# A helical minibinder against a Streptomyces PIN domain protein

The starting design was an 86-residue helical minibinder that laid its first two helices against a PIN domain-containing protein from Streptomyces.

Target: MWRPFVGTTDRPDSVYLDTNCFVDWAQGTHCHREAESMLRAGRAGHVRLFTSTLTLAEARGTSASEHRLRIRTLLQEPYITLVDVTRRVGLLANDLTADRPKIKGADAVHLACACFAGAEVFMTRNFRDFSPGDTYKGVLLRTPFEFGGEGIFPESDIG

Starting design: NEEEKELKKILNALLGLIKGTTEAVKEVLDERDDEDEDKVQDLGAKFTNKVESKIGKLGKTSIKELKKEVKELRKEQKELKKELKQ

In silico complex, binder last:
Amino acid sequence: MWRPFVGTTDRPDSVYLDTNCFVDWAQGTHCHREAESMLRAGRAGHVRLFTSTLTLAEARGTSASEHRLRIRTLLQEPYITLVDVTRRVGLLANDLTADRPKIKGADAVHLACACFAGAEVFMTRNFRDFSPGDTYKGVLLRTPFEFGGEGIFPESDIG
Amino acid sequence: NEEEKELKKILNALLGLIKGTTEAVKEVLDERDDEDEDKVQDLGAKFTNKVESKIGKLGKTSIKELKKEVKELRKEQKELKKELKQ
């Protein structure tokens, strides 16, 4: 019973990163170290990384800034899979909101993308809408964390 | 067995810390304007991450040491809740 949490907690096979993970990484603020650790692990092939085309839209919001350009460039990297926001994703997001009314709008779409991709973990620091430790359709909601493997990844260009 | 029962108690305590932290953060977010939202969420995320790390070490660290760490985490949670109100 408790072993599944231990295994998944340290080294998941796949992680969906929400937009804040990329913003924190680009700005060097808040959970940037955790985001960078996960990105490095993905580049090294230890974990499959997902986000969505919604992240691209959110990162291209108002006037371009150095941070938004960095995110846009990073999201072109082959080790990050962008899930398309399709009709099926939209229907799943609608169902998610029906089940969890506080998870709505863009947050529901991000989680729906994670569910559609079959990600083990949905990584977010958005406590307003999400509760760490909750599971939806097999996706474990977690706050940003360092990939298990203390500094074993060589420094590399993650984008 | 006896070790497994103790590990389950420790796991439940750690999960309770995560739940309690989530509730505290959500309460503050409901009371505060948007200017501090990122800071509040960051503080909650960092502590939650620390607790989750201890869950990942269950079965790898002695029960005596894990119990000591739970007591320290409870103290840290109290300080976190105070900091969140600032």

Helix 1 ran from the target's Trp2 to its Phe127–Pro132 loop. Helix 2 touched the same loop, along with the target's His30, Arg125 and Arg142–Phe145. All structures and binding outcomes here are predictions, with no affinity measurements behind them. Each round mutated the current lead, the best design up to that point.

## Round 1

Binder threonine 22 went to lysine, aspartate 38 to phenylalanine and glutamine 41 to asparagine. Thr22 had rested on target Phe127, Ser131 and Pro132, Asp38 had paired with target Arg125, and Gln41 had hydrogen-bonded to the target's Phe127 backbone.

The predicted effect on binding, judged against the starting design, was a large reduction. The variant could not be placed reliably on the target, leaving the cause unresolved.

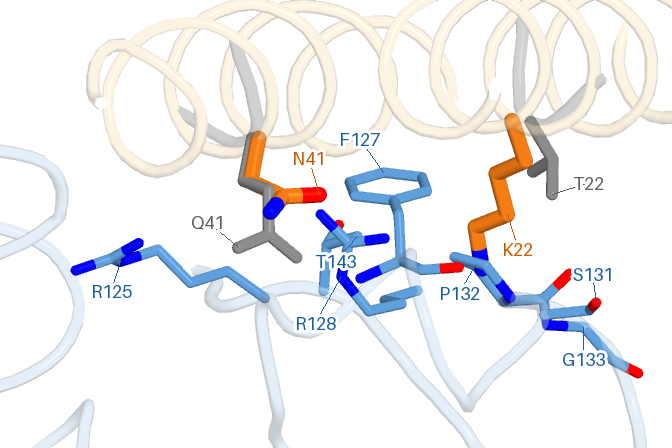
Threonine 22 to lysine and glutamine 41 to asparagine, overlaid on the earlier pose near target Phe127 and Pro132, with old side chains gray, new ones orange and target residues blue. Each close-up shows one of several predicted models, with close polar atoms joined by dashes; only those that persist from model to model count as bonds in the text.

## Round 2

Binder glutamate 52, in helix 2, went to phenylalanine. It had formed a salt bridge with target Arg142 and a hydrogen bond with target Thr143.

The variant was expected to bind more avidly and became the current lead. Phe52 lay against target Pro132 and Arg142, and binder Ile55 reached target Thr8. Covering proline and the arginine's hydrocarbon stem with a ring probably repaid the lost polar bonds.

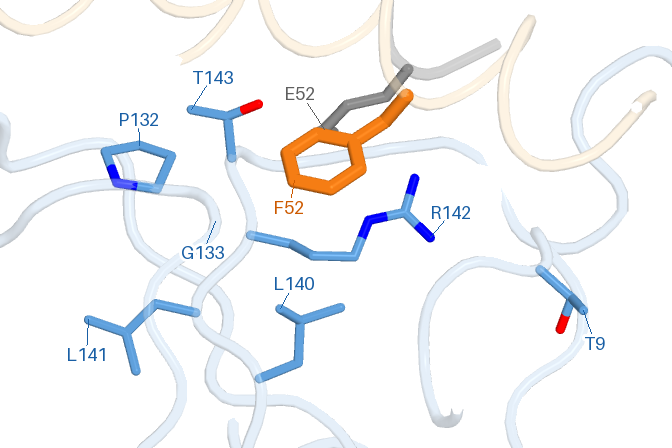
Glutamate 52 to phenylalanine, near target Pro132, Arg142 and Thr143.

## Round 3

Binder alanine 45 went to valine and lysine 64 to glutamate. Ala45 had touched target Thr143, while Lys64, in helix 3, had no lasting target contact.

The predicted effect on affinity was beneficial, and both mutations joined the current lead. Val45 nestled among target Cys31, Arg125, Thr143 and Pro144, whereas Glu64 stayed off the interface. Fuller packing by valine was the likelier explanation, though neither mutation was tested alone.

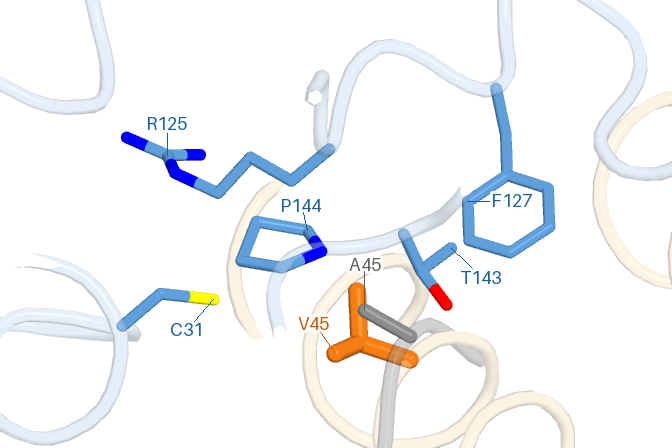
Alanine 45 to valine, among target Cys31, Arg125, Thr143 and Pro144.

## Round 4

Binder phenylalanine 52, which leaned on target Arg142, went back to glutamate.

In the model, this binder stuck far worse than the current lead. The salt bridge returned, but binder Ile55 lost target Thr8. As in round 2, this site seemed to value nonpolar coverage over charge pairing.

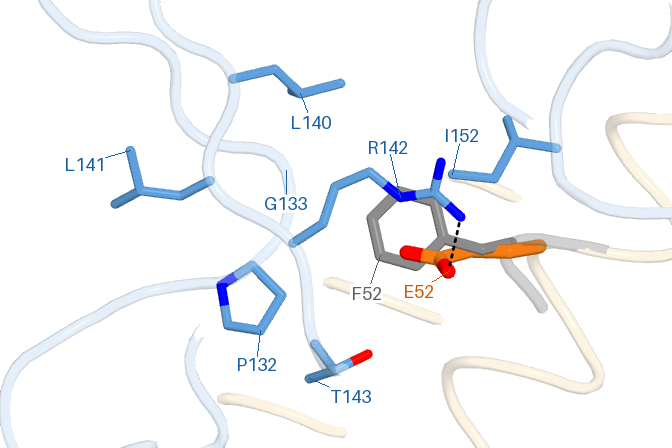
Phenylalanine 52 to glutamate, near target Leu140 and Arg142.

## Round 5

Binder threonine 22 went to glutamate, glutamate 37 to lysine and glycine 44 to proline. Thr22 had sat on the target's Phe127–Pro132 loop, Glu37 had paired with target Arg128, and Gly44 had grazed target Phe127.

Predicted affinity sank far below the current lead's. Glu22 kept only target Ser131, Lys37 brought positive charge near target Arg128, and binder Lys26 lost backbone bonds to the loop. Pro44 touched target Phe127, but proline tends to distort helices. Any of these could have contributed.

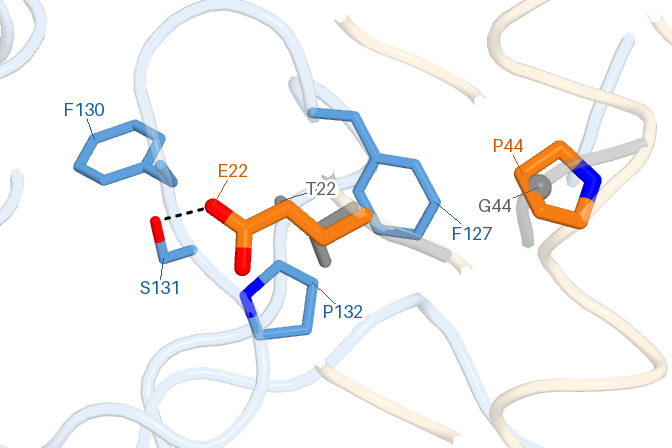
Threonine 22 to glutamate and glycine 44 to proline, near target Phe127 and Ser131.

## Round 6

Binder lysine 26 went to glutamate, valine 45 to glycine and asparagine 49 to aspartate. Lys26 had hydrogen-bonded to the backbone of target Phe127, Arg128 and Phe130. Val45 had packed by target Cys31 and Thr143, and Asn49 had bonded to target Thr143 and Pro144.

Predicted recognition of the target was far poorer, and no dependable pose emerged. Replacing hydrogen-bond donors with acids and removing valine's bulk were both plausible causes.

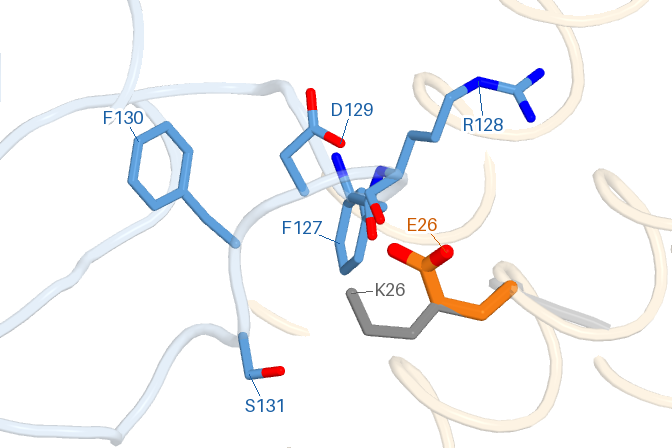
Lysine 26 to glutamate, overlaid on the earlier pose beside target Phe127, Arg128 and Phe130.

## Round 7

Binder glutamate 4, which only brushed target Trp2 from the start of helix 1, went to aspartate.

The predicted effect on binding was about neutral, and the current lead stayed. Asp4 was just as peripheral, so shortening the acid apparently mattered little.

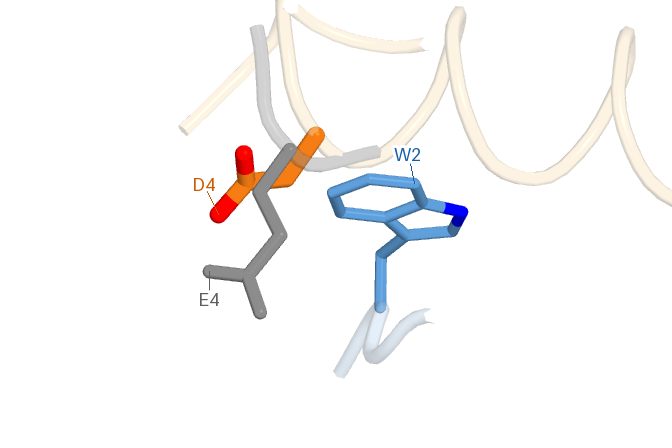
Glutamate 4 to aspartate, beside target Trp2.

## Round 8

Binder glutamate 4 went to tyrosine, threonine 22 to phenylalanine and glutamate 37 to tryptophan. They had respectively skimmed target Trp2, rested on the target's Phe127–Pro132 loop and paired with target Arg128.

This variant was expected to bind far less avidly than the current lead. All the new rings found contacts, but binder Lys26 lost backbone bonds to the loop and approached the like-charged target Lys102. Bulky Phe22 may have displaced it, although the mutations were not separated.

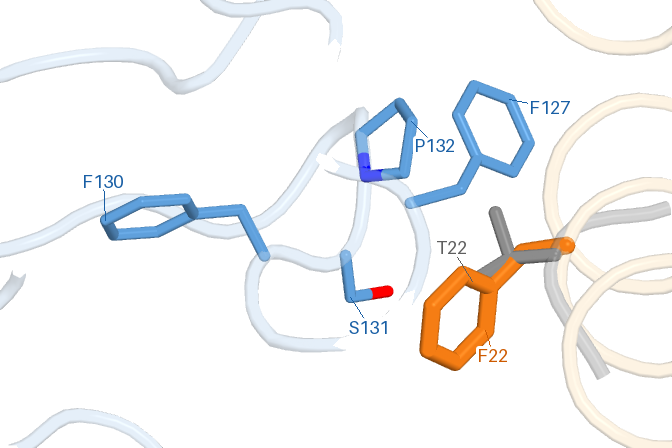
Threonine 22 to phenylalanine, against target Phe127, Phe130, Ser131 and Pro132.

## Round 9

Binder glutamate 4 went to tryptophan, arginine 32 to histidine and glutamate 37 to arginine. Glu4 had lightly touched target Trp2. Arg32, in a loop, had grazed target Arg128, Glu37's salt-bridge partner.

The computed effect on affinity was detrimental, and the current lead stayed. Trp4 packed against target Trp2, His32 made no stable contact, and Arg37 sat near target Arg128. Repulsion between the arginines may have outweighed the added packing.

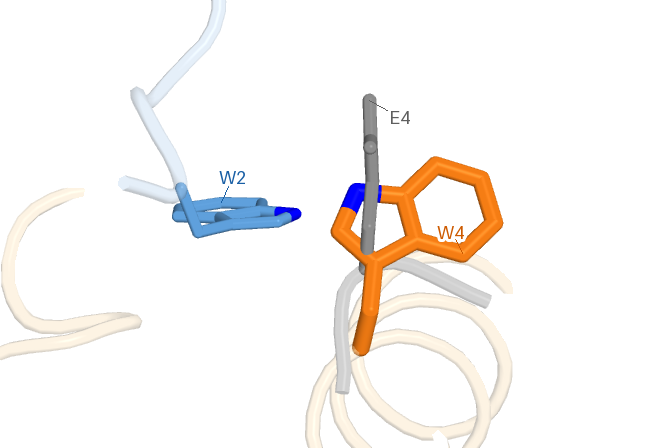
Glutamate 4 to tryptophan, beside target Trp2.

## Round 10

Binder glutamate 4 went to aspartate, leucine 11 to tyrosine and threonine 48 to glutamine. Glu4 had brushed target Trp2, Leu11 had packed against it, and Thr48 had touched target Pro132 and Thr143.

This binder was predicted to stick better and became the current lead. Tyr11 spanned target Trp2, Pro4 and Thr8, while Gln48 lay on target Phe127. Asp4 now touched target Met1 and bonded to the Trp2 backbone. Since Asp4 alone had been neutral, the gain probably involved tyrosine's broader reach, the glutamine, or both.

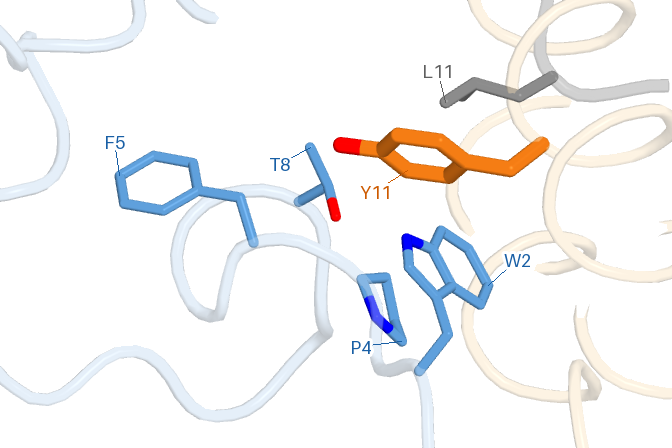
Leucine 11 to tyrosine, near target Trp2, Pro4 and Thr8.

## Round 11

Binder isoleucine 55, in helix 2, went to asparagine. It had packed against target Pro4 and Thr8.

Predicted affinity fell far below the current lead's. Asn55 merely grazed target Thr9, binder Tyr11 lost target Pro4, and binder Asp4 lost its backbone bond. The branched hydrophobe seemed to hold the target's N-terminal segment in a way the polar amide could not.

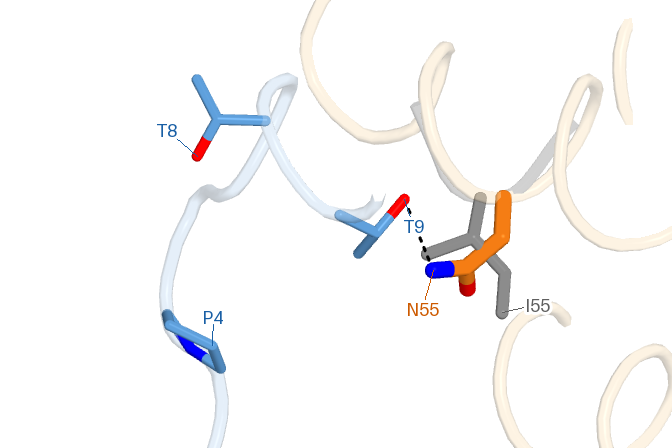
Isoleucine 55 to asparagine, near target Pro4, Thr8 and Thr9.

## Round 12

Binder aspartate 4 went to isoleucine. It had touched target Met1 and Trp2 and bonded to the latter's backbone.

Predicted recognition was essentially intact, and the current lead kept Asp4. Ile4 still packed against target Trp2, suggesting that the hydrogen bond was replaceable.

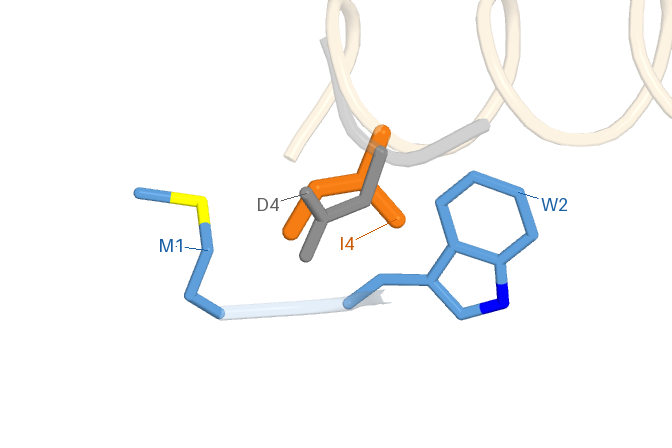
Aspartate 4 to isoleucine, beside target Met1 and Trp2.

## Round 13

Binder aspartate 4 went to glutamate, lysine 26 to glutamate and aspartate 42 to lysine. Asp4 had bonded to target Trp2, Lys26 to the backbone of the target's Phe127 loop, and Asp42 to target His30.

The predicted effect on binding was a large reduction. The binder shifted, and all those hydrogen bonds disappeared. Glu26, which only touched target Arg128, cannot donate to backbone carbonyls as lysine does. That made it a suspect here and in round 6, though it was never isolated.

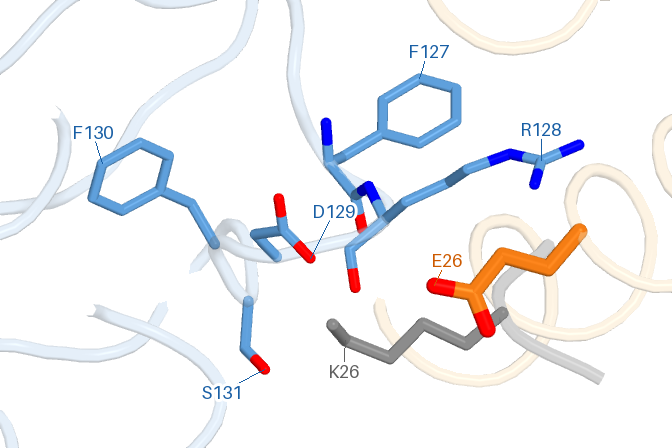
Lysine 26 to glutamate, beside target Phe127, Arg128 and Phe130.

## Round 14

Binder tyrosine 11 went to leucine and glycine 44 to serine. Tyr11 had covered target Trp2, Pro4 and Thr8, while Gly44 had skimmed target Phe127.

The variant was expected to bind far less avidly than the current lead. Leu11 reached only target Trp2, binder Asp4 lost its backbone bond, and Ser44 pressed on target Phe127. The result fitted an important role for tyrosine, but crowding by serine remained possible.

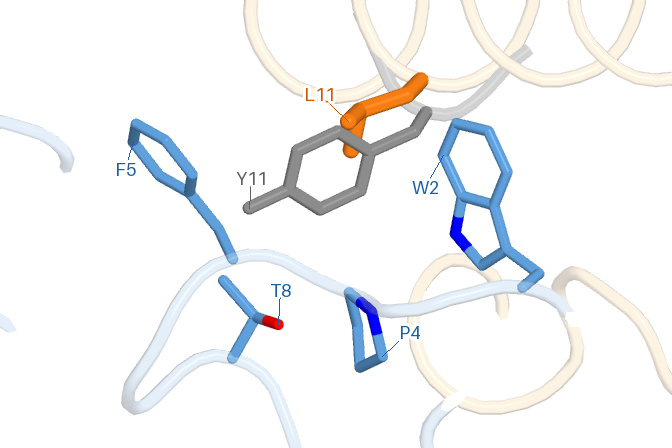
Tyrosine 11 to leucine, near target Trp2, Pro4 and Thr8.

## Round 15

Binder glutamate 37, the salt-bridge partner of target Arg128, went to valine.

Little effect on affinity was expected, and the current lead stayed. Val37 scarcely reached the arginine, while binder Lys26 and Gln41 gained hydrogen bonds to target Ser131 and the Arg125 backbone. The salt bridge appeared dispensable, perhaps because those bonds compensated.

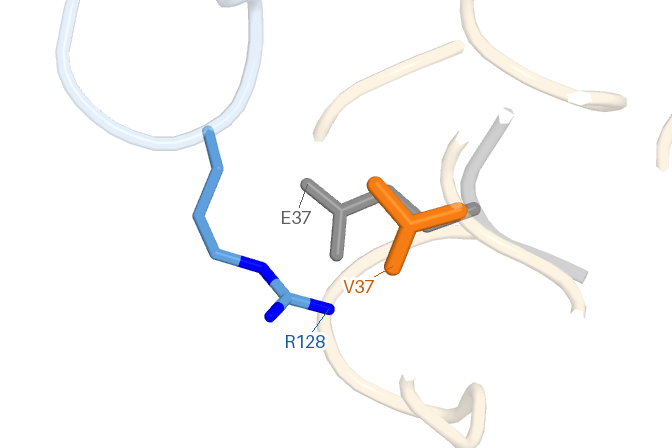
Glutamate 37 to valine, beside target Arg128.

## The final design

The round 10 design was the best overall, with a confidently modelled interface and far better predicted binding than the start. It carried Asp4, Tyr11, Val45, Gln48, Phe52 and Glu64.

Final design: NEEDKELKKIYNALLGLIKGTTEAVKEVLDERDDEDEDKVQDLGVKFQNKVFSKIGKLGKTSIEELKKEVKELRKEQKELKKELKQ

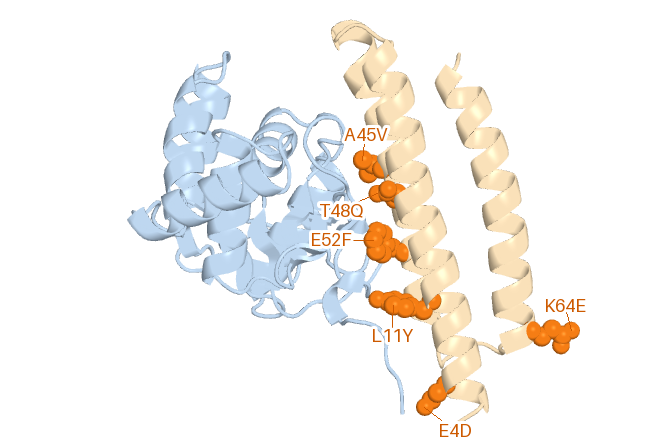
The final complex, with the target pale blue, the binder pale orange and side chains changed from the start as orange spheres.

## What the target wants

The predictions favored nonpolar coverage of the target's N-terminal segment and the surface around its Arg142. The clearest evidence was for an aromatic ring at binder position 52 and a branched hydrophobe at 55, where glutamate and asparagine, respectively, were costly. Tyrosine at 11, valine at 45 and glutamine at 48 were favored too, though only tested alongside other mutations.

At the target's Phe127–Pro132 loop, the better designs kept a small threonine at binder position 22 and backbone hydrogen-bond donors at Lys26 and Gln41. They also retained binder Asp38 and Asp42 by the target's Arg125 and His30. Binder position 4 tolerated acidic or aliphatic side chains, and 37 did not need its acid.

On the evidence of combined mutations, the predictions argued against bulk or charge at binder position 22, an acid at 26, positive charge at 37, and proline or serine in place of Gly44.